The target was a symmetrical bis(5'-nucleosyl)-tetraphosphatase from Bacillota.

Target sequence: MNLETLKSQVKQQLPSKRYNHTLGVVATSEQLAKRYNASVESAQIAALLHDIAKYLPNDLLKEKLESAKETDYLNYSPLVWHAPVGAIVAKETYQIKDSDILNAIKYHTTGKAAMTTLEKIVFLADYIEPNRTQPGVEEIRELATKDLDVAVAQTLANTVAYLSSKGKGDIHPDTLAAYEYYRQYL

Starting minibinder sequence: MDEYSKEDREDEDEFRQKRIKKHAEDYEKYKKRYERILAVFERKYPYMSEEKRAEARDLFYQFKIAQYLVMFAPAEKFLNQAEEVLA

Backbone model:
Amino acid sequence: MNLETLKSQVKQQLPSKRYNHTLGVVATSEQLAKRYNASVESAQIAALLHDIAKYLPNDLLKEKLESAKETDYLNYSPLVWHAPVGAIVAKETYQIKDSDILNAIKYHTTGKAAMTTLEKIVFLADYIEPNRTQPGVEEIRELATKDLDVAVAQTLANTVAYLSSKGKGDIHPDTLAAYEYYRQYL
Amino acid sequence: MDEYSKEDREDEDEFRQKRIKKHAEDYEKYKKRYERILAVFERKYPYMSEEKRAEARDLFYQFKIAQYLVMFAPAEKFLNQAEEVLA
């Protein structure tokens, strides 16, 4: 499937503001893939599909997580359910076979300990793409030009600090494990 | 950070409502066939292995997702596969 066909299909599945974000993630992932010697095509595909399940009804997300035996996600905010379901949809509906692409989609929200280069790229691009304006993002954009692992580590530190400040004890264990792994770079 | 926070709720709510309506309209195309396949599944259920039961249920969920995404060829494929599991 060519990239323009995939863009057209994804555009129909997202509200316009989310699709603009998605295009930002695609462009940022492409730039990072070139800089860090990852597959540009894989980065573009993973980025384009990363939110594909975001607007599925919660009951379908839940049922698919149960069918796939990924029920641990159900103990956490529904806001993290779309990533693992998105990987399943990419595989089953969009015929993506590459496990590195699928895992980049699966872990794009939470991160993971010892991510591959592609996984780090999509995780980071989601956080720093040009439409993002959250506090601290410009510092991370600068780090991304210098060291992928340092940029990922700072992103995880900011994410954990943000989630902790909201008074929720529901930080996904993958995010905590990612932070523990990547903090060595700070 | 957007995965753990909410933005543009009004735009997202409007999009979700339009998708729900579109899904209901498109579902009518498959309704009779899907309901027939479900009836076969319910009738054969006591005689199926657990492996076959799980396979059929997953194909039904794959159909529902493909149909919701307006992916007609995958939706048709999943219904065909469900019929094969139930044959």

All structures and binding changes described here were predicted by computer, and none was measured in the laboratory.

## Variant 1: positions 19 and 78

Two replacements were made in the starting binder: arginine 19 to glutamate and phenylalanine 78 to methionine. Arg19, in helix 1, had hydrogen-bonded to target Gln13, while Phe78, in helix 3, had only grazed target Glu92 and Thr93. The variant was predicted to bind worse, so the starting design remained the parent, the best design so far. The complex could not be placed reliably. Losing arginine's hydrogen-bond donors may have mattered, but either replacement could have been responsible.

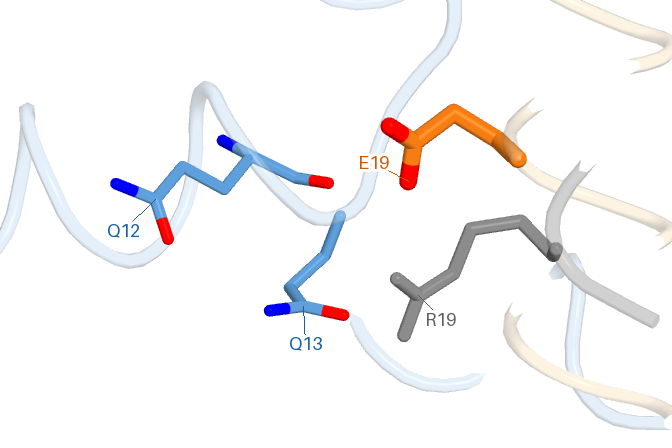
Arginine 19 to glutamate, overlaid on the parent's pose near target Gln12 and Gln13, with the old side chain gray, the new one orange and target residues blue. Here and below, any dashes link polar atoms that lie close in one sampled model; the discussion ignores those that don't recur across predictions.

## Variant 2: position 15

Helix 1 was changed from phenylalanine 15 to glutamate. The ring had rested against target Gln13, Leu14, Pro15 and Tyr55. The modelled interface deteriorated, and the parent was kept. No dependable binding arrangement emerged, plausibly because a carboxylate suited this largely nonpolar patch poorly.

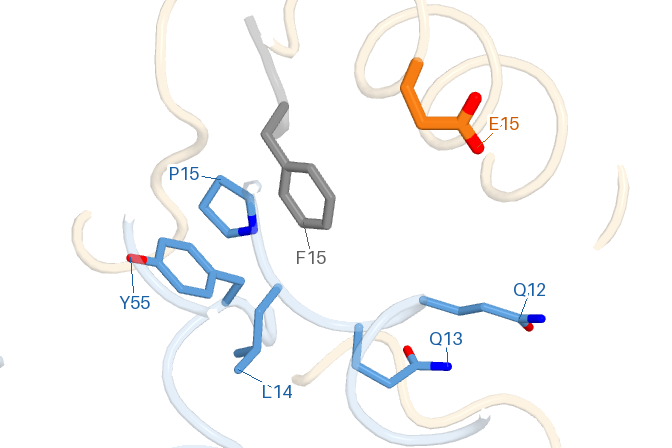
Phenylalanine 15 to glutamate, overlaid on the parent's pose beside target Gln13, Leu14, Pro15 and Tyr55.

## Variant 3: positions 2 and 69

This variant combined aspartate 2 to tryptophan with leucine 69 to phenylalanine. Asp2, in the N-terminal tail, had brushed target Lys54. Leu69, in helix 2, had packed against target Gln13 and Leu56, with a backbone hydrogen bond to Gln13. The calculation disfavored the pair, which was dropped. The binder's placement became uncertain. A rigid ring may have fitted poorly at position 69, although tryptophan's effect could not be separated.

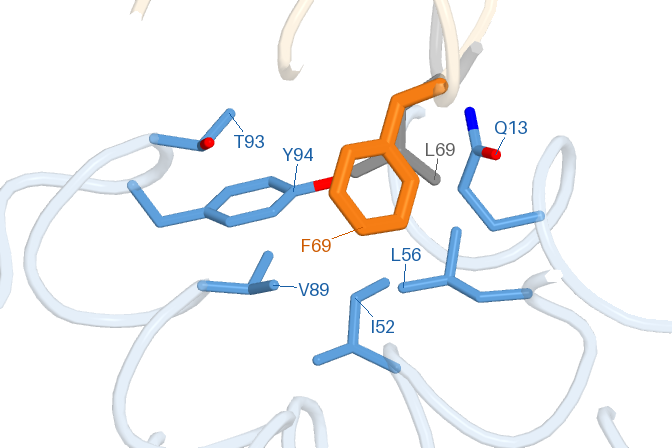
Leucine 69 to phenylalanine among target Gln13, Ile52, Leu56, Val89 and Tyr94.

## Variant 4: position 3

The tail replacement glutamate 3 to glutamine removed a negative charge that had lain near target Asp51 and Asp126. It was predicted to be deleterious and was not retained. No reliable pose was found, and the parent's contacts, which suggested a repulsion to be relieved, did not explain the result.

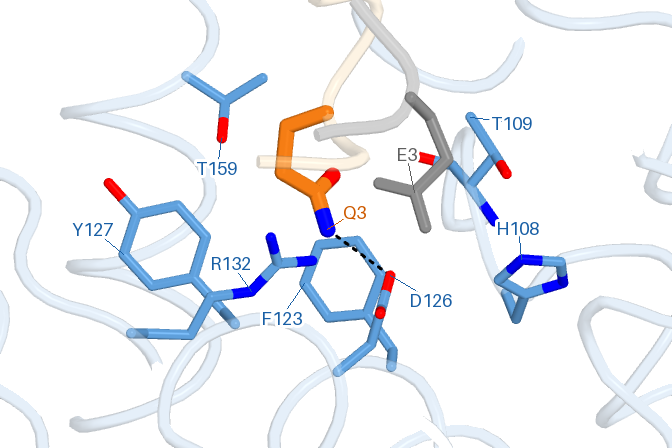
Glutamate 3 to glutamine near target Asp126, Tyr127 and Arg132.

## Variant 5: position 11

Aspartate 11 to glutamate lengthened a helix 1 side chain that had scarcely reached target Pro15, Ser16 and Lys17. The modelled interface improved, and this variant became the parent. Glu11 packed against target Pro15, suggesting that the extra methylene supplied useful reach while preserving the charge.

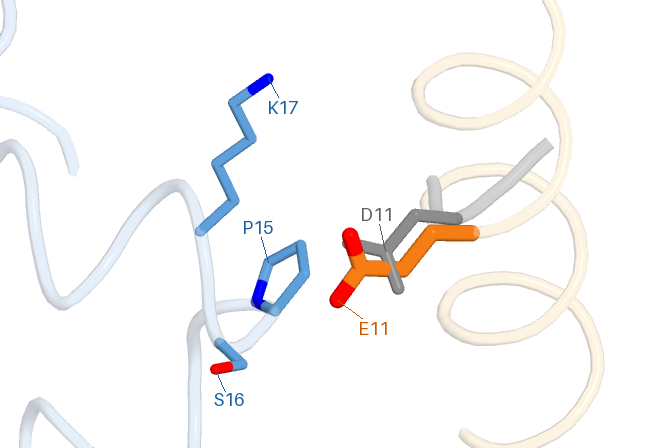
Aspartate 11 to glutamate beside target Pro15, Ser16 and Lys17.

## Variant 6: positions 64 and 65

Helix 2 received lysine 64 to asparagine and isoleucine 65 to methionine. Binder Lys64 had lain against target Leu60, and Ile65 against target Leu56, Lys64 and Val89. The variant was predicted to bind much worse and was discarded. Its docking was unresolved. Asparagine lacks lysine's long aliphatic stem and methionine lacks isoleucine's branching, so either could have loosened the hydrophobic packing.

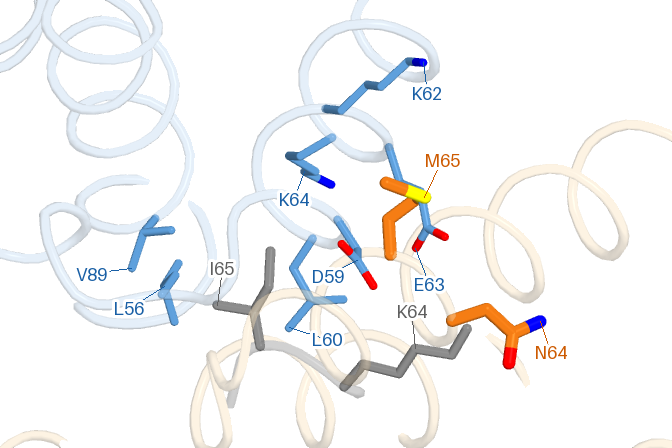
Lysine 64 to asparagine and isoleucine 65 to methionine, overlaid on the parent's pose near target Leu56, Leu60, Lys64 and Val89.

## Variant 7: positions 3 and 64

Glutamate 3 to aspartate was paired with lysine 64 to proline. In this parent, Glu3 had only skimmed target Lys17 and Asn131 through Thr133, while binder Lys64 had packed against target Leu60. The modelled interface deteriorated sharply, and neither replacement was kept. No trustworthy complex was obtained. Proline, which lacks a backbone amide hydrogen, may have disrupted helix 2, though it was not tested alone.

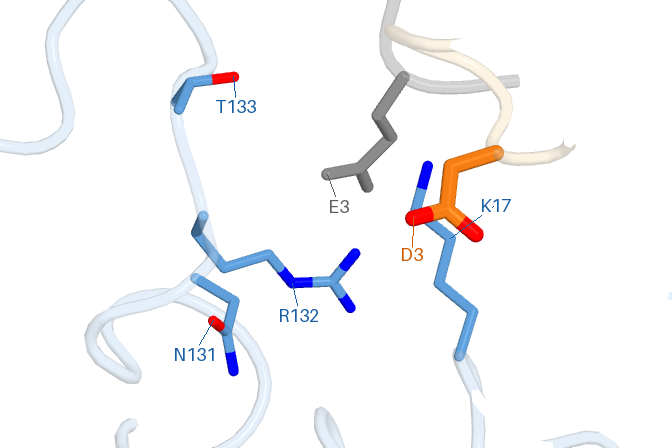
Glutamate 3 to aspartate, overlaid on the parent's pose near target Lys17, Asn131, Arg132 and Thr133.

## Variant 8: positions 8 and 69

Here the replacements were aspartate 8 to glutamate and leucine 69 to proline. Asp8, in helix 1, had formed a salt bridge with target Lys17, and Leu69 had contacted target Gln13 and Leu56. The combination was strongly disfavored by the calculation, leaving the parent unchanged. The binder's position was poorly defined. Proline could have distorted the helix, or the longer acid could have misaligned the salt bridge.

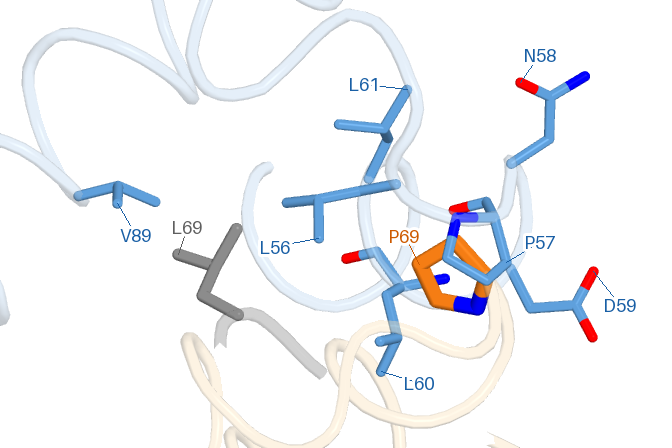
Leucine 69 to proline, overlaid on the parent's pose near target Leu56, Pro57, Leu60 and Val89.

## Variant 9: position 77

Lysine 77 to arginine altered a helix 3 residue that had made only glancing contact with target Gln95. This variant was predicted to bind much better and became the parent. Arg77 packed against target Gln95 and hydrogen-bonded to the backbone of target Glu92, probably because its guanidinium group offered more reach and more donors than an amine.

Elsewhere, binder Asp2 and Lys64 gained salt bridges to target Arg132 and Glu63, respectively, and Glu11 bonded to the backbone of target Lys17. Binder Met71 lost contact with target Gln9.

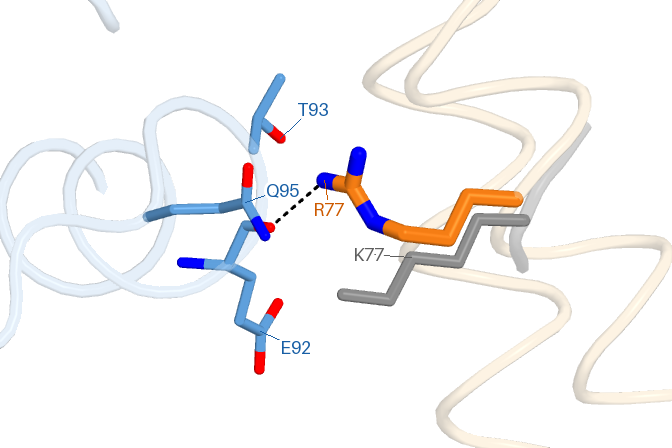
Lysine 77 to arginine beside target Glu92, Thr93 and Gln95.

## Variant 10: position 11

Glutamate 11 to lysine reversed the charge of a residue that had packed against target Pro15 and hydrogen-bonded to the backbone of target Ser16 and Lys17. The replacement was expected to hurt binding, so glutamate stayed. Lys11 made no lasting contact, and binder Arg19 lost a hydrogen bond to the backbone of target Gln12. The site apparently needed an acceptor long enough to reach the backbone amides: aspartate fell short, and lysine could only donate.

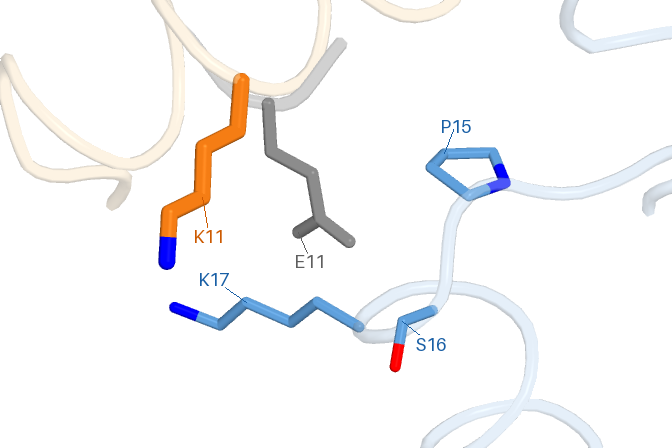
Glutamate 11 to lysine beside target Pro15, Ser16 and Lys17.

## Variant 11: position 12

In helix 1, glutamate 12 to asparagine replaced a residue that had both packed against and hydrogen-bonded to target Tyr55. The change was predicted to be strongly deleterious and was set aside. Asn12 still touched the tyrosine, but the hydrogen bond disappeared, the binder shifted, and Asp8 lost its salt bridge to target Lys17. The shorter, neutral side chain probably could not hold the helix in register.

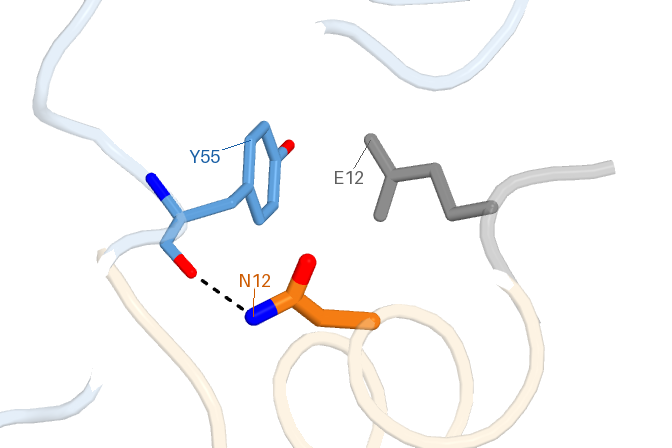
Glutamate 12 to asparagine beside target Tyr55, with the parent overlaid on the new pose.

## Variant 12: position 15

Phenylalanine 15 to methionine exchanged the ring lying against target Gln13, Leu14, Pro15 and Tyr55 for a flexible nonpolar chain. Predicted binding was worse, and phenylalanine was retained. Met15 packed only against target Leu14, and the salt bridge from Asp8 to target Lys17 was lost. Together with the glutamate variant, this suggested that the patch required a broad, flat surface as well as hydrophobicity.

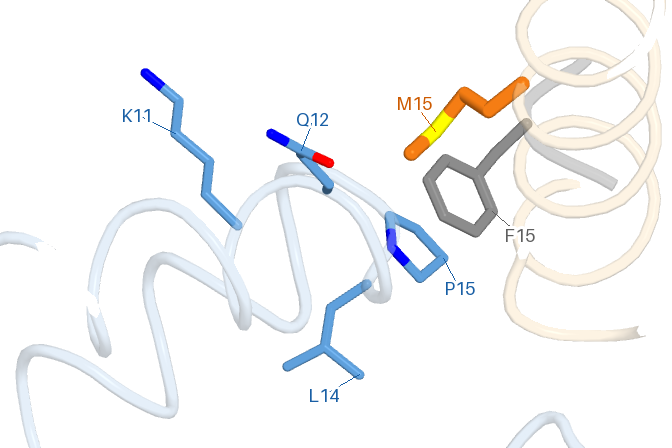
Phenylalanine 15 to methionine near target Leu14 and Pro15, with the parent overlaid on the new pose.

## Variant 13: positions 8 and 69

Aspartate 8 to asparagine accompanied leucine 69 to glycine. Asp8 had paired with target Lys17, and Leu69 had lain against target Gln13 and Leu56. The modelled interface deteriorated markedly, and the parent stood. No convincing pose remained. One replacement removed a charge and the other a nonpolar side chain, so both were plausible causes.

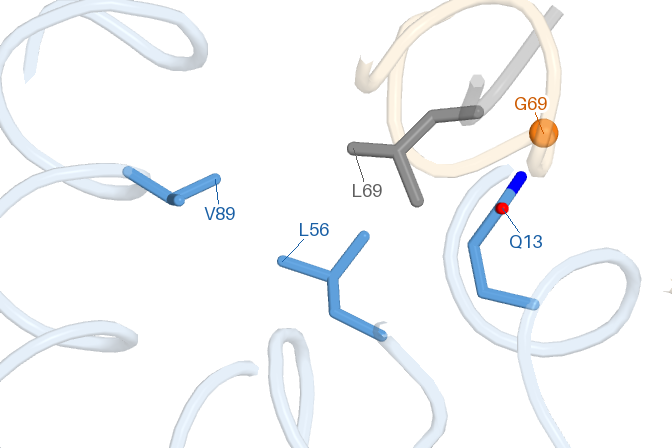
Leucine 69 to glycine near target Gln13, Leu56 and Val89.

## Variant 14: positions 1 and 69

Methionine 1 to glycine was combined with leucine 69 to methionine. Met1 had rested on target Tyr127, Thr159 and Tyr162, and Leu69 on target Gln13 and Leu56. The calculation favored the pair, and both were carried forward. Gly1 merely brushed target Arg132. Met69 preserved leucine's contacts, including the backbone hydrogen bond, and also reached target Ile52, Val89 and Tyr94. Its flexible chain may have filled this hydrophobic pocket better, although neither replacement was tested alone.

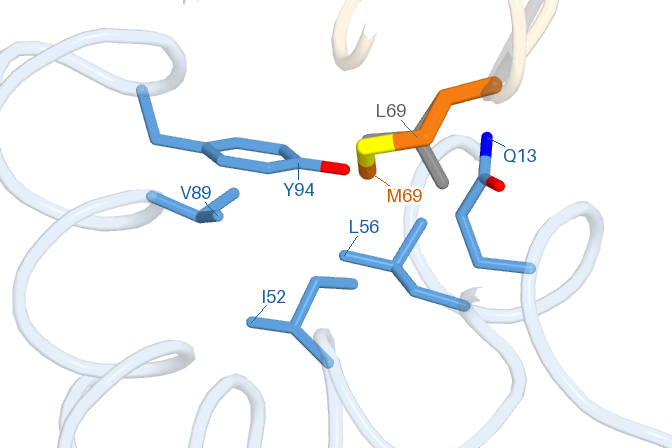
Leucine 69 to methionine among target Gln13, Ile52, Leu56, Val89 and Tyr94.

## Variant 15: position 61

Tyrosine 61 to isoleucine changed a helix 2 residue that had packed against target Glu63 and Ser67. The replacement was predicted to be beneficial and joined the parent. Ile61 retained target Glu63 and exchanged Ser67 for target Lys64. A compact aliphatic group may have nestled better against the stems of these charged residues.

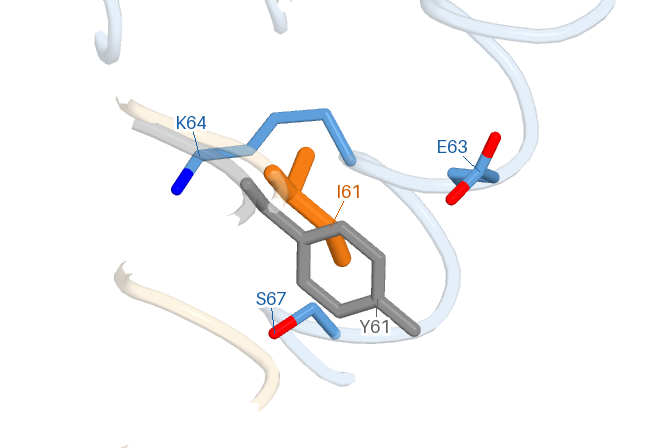
Tyrosine 61 to isoleucine beside target Glu63, Lys64 and Ser67.

## Variant 16: positions 50 and 62

Helix 2 received glutamate 50 to aspartate and glutamine 62 to arginine. Glu50 had made no persistent target contact, whereas Gln62 had packed against target Glu92. The pair was predicted to be neutral and was not adopted. Asp50 likewise stayed clear of the target. Arg62 formed a salt bridge with target Glu92 but also approached target Lys64, so attraction and repulsion may have cancelled.

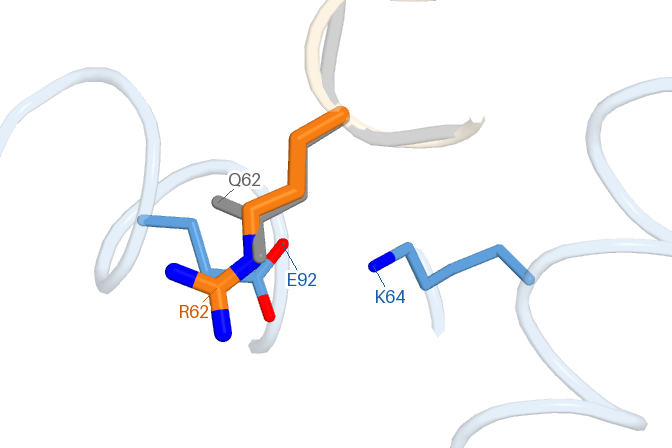
Glutamine 62 to arginine near target Lys64 and Glu92.

## Variant 17: position 4

Tyrosine 4 to valine removed a tail side chain that had hydrogen-bonded to target Arg18 in this parent. The modelled interface was about as good as before, and tyrosine was kept. Val4 made no sustained contact, suggesting that the bond from this loop had contributed little.

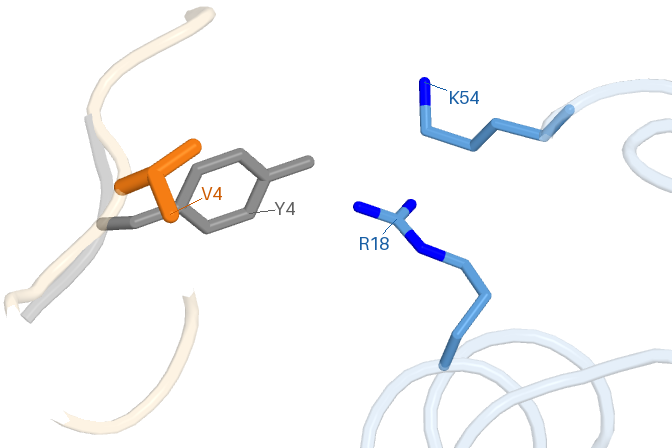
Tyrosine 4 to valine near target Arg18 and Lys54.

## The resulting design

The best design was variant 15, which carried aspartate 11 to glutamate, lysine 77 to arginine, methionine 1 to glycine, leucine 69 to methionine and tyrosine 61 to isoleucine. Its interface was modelled with confidence, and it was predicted to bind much better than the starting design.

Final sequence: GDEYSKEDREEEDEFRQKRIKKHAEDYEKYKKRYERILAVFERKYPYMSEEKRAEARDLFIQFKIAQYMVMFAPAERFLNQAEEVLA

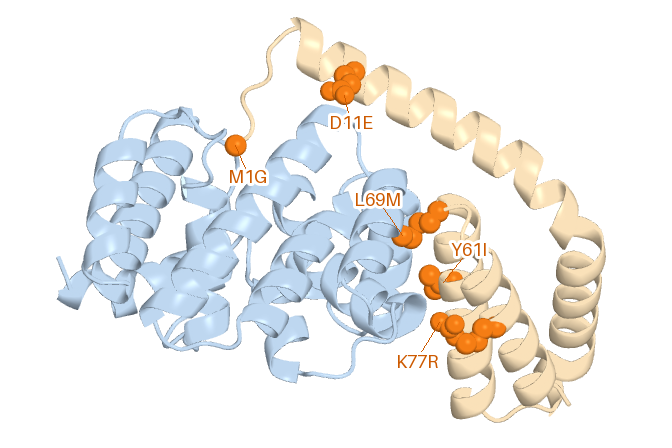
The final complex, with the target pale blue, the binder pale orange and side chains that differ from the start as orange spheres.

In helix 1, the predictions favored an aromatic ring at position 15 against target Pro15 and Tyr55, with glutamates at 11 and 12 to reach the target's backbone and Tyr55, respectively. In helix 2, they favored compact, nonpolar Ile61, and in helix 3, Arg77 bonding to the backbone of target Glu92 and Thr93. Tail residues Met1 and Tyr4 appeared dispensable, although replacing Glu3 was disfavored.

Evidence from paired replacements was less direct. It supported flexible, nonpolar Met69 in the pocket around target Leu56, Val89 and Tyr94, and keeping Lys64 and Ile65 against target Leu60, Asp8 beside target Lys17, and Arg19 beside target Gln13. Overall, the calculations argued against shortening or reversing the acidic contacts of helix 1, removing the ring at 15, or placing proline or glycine in the binding face of helix 2.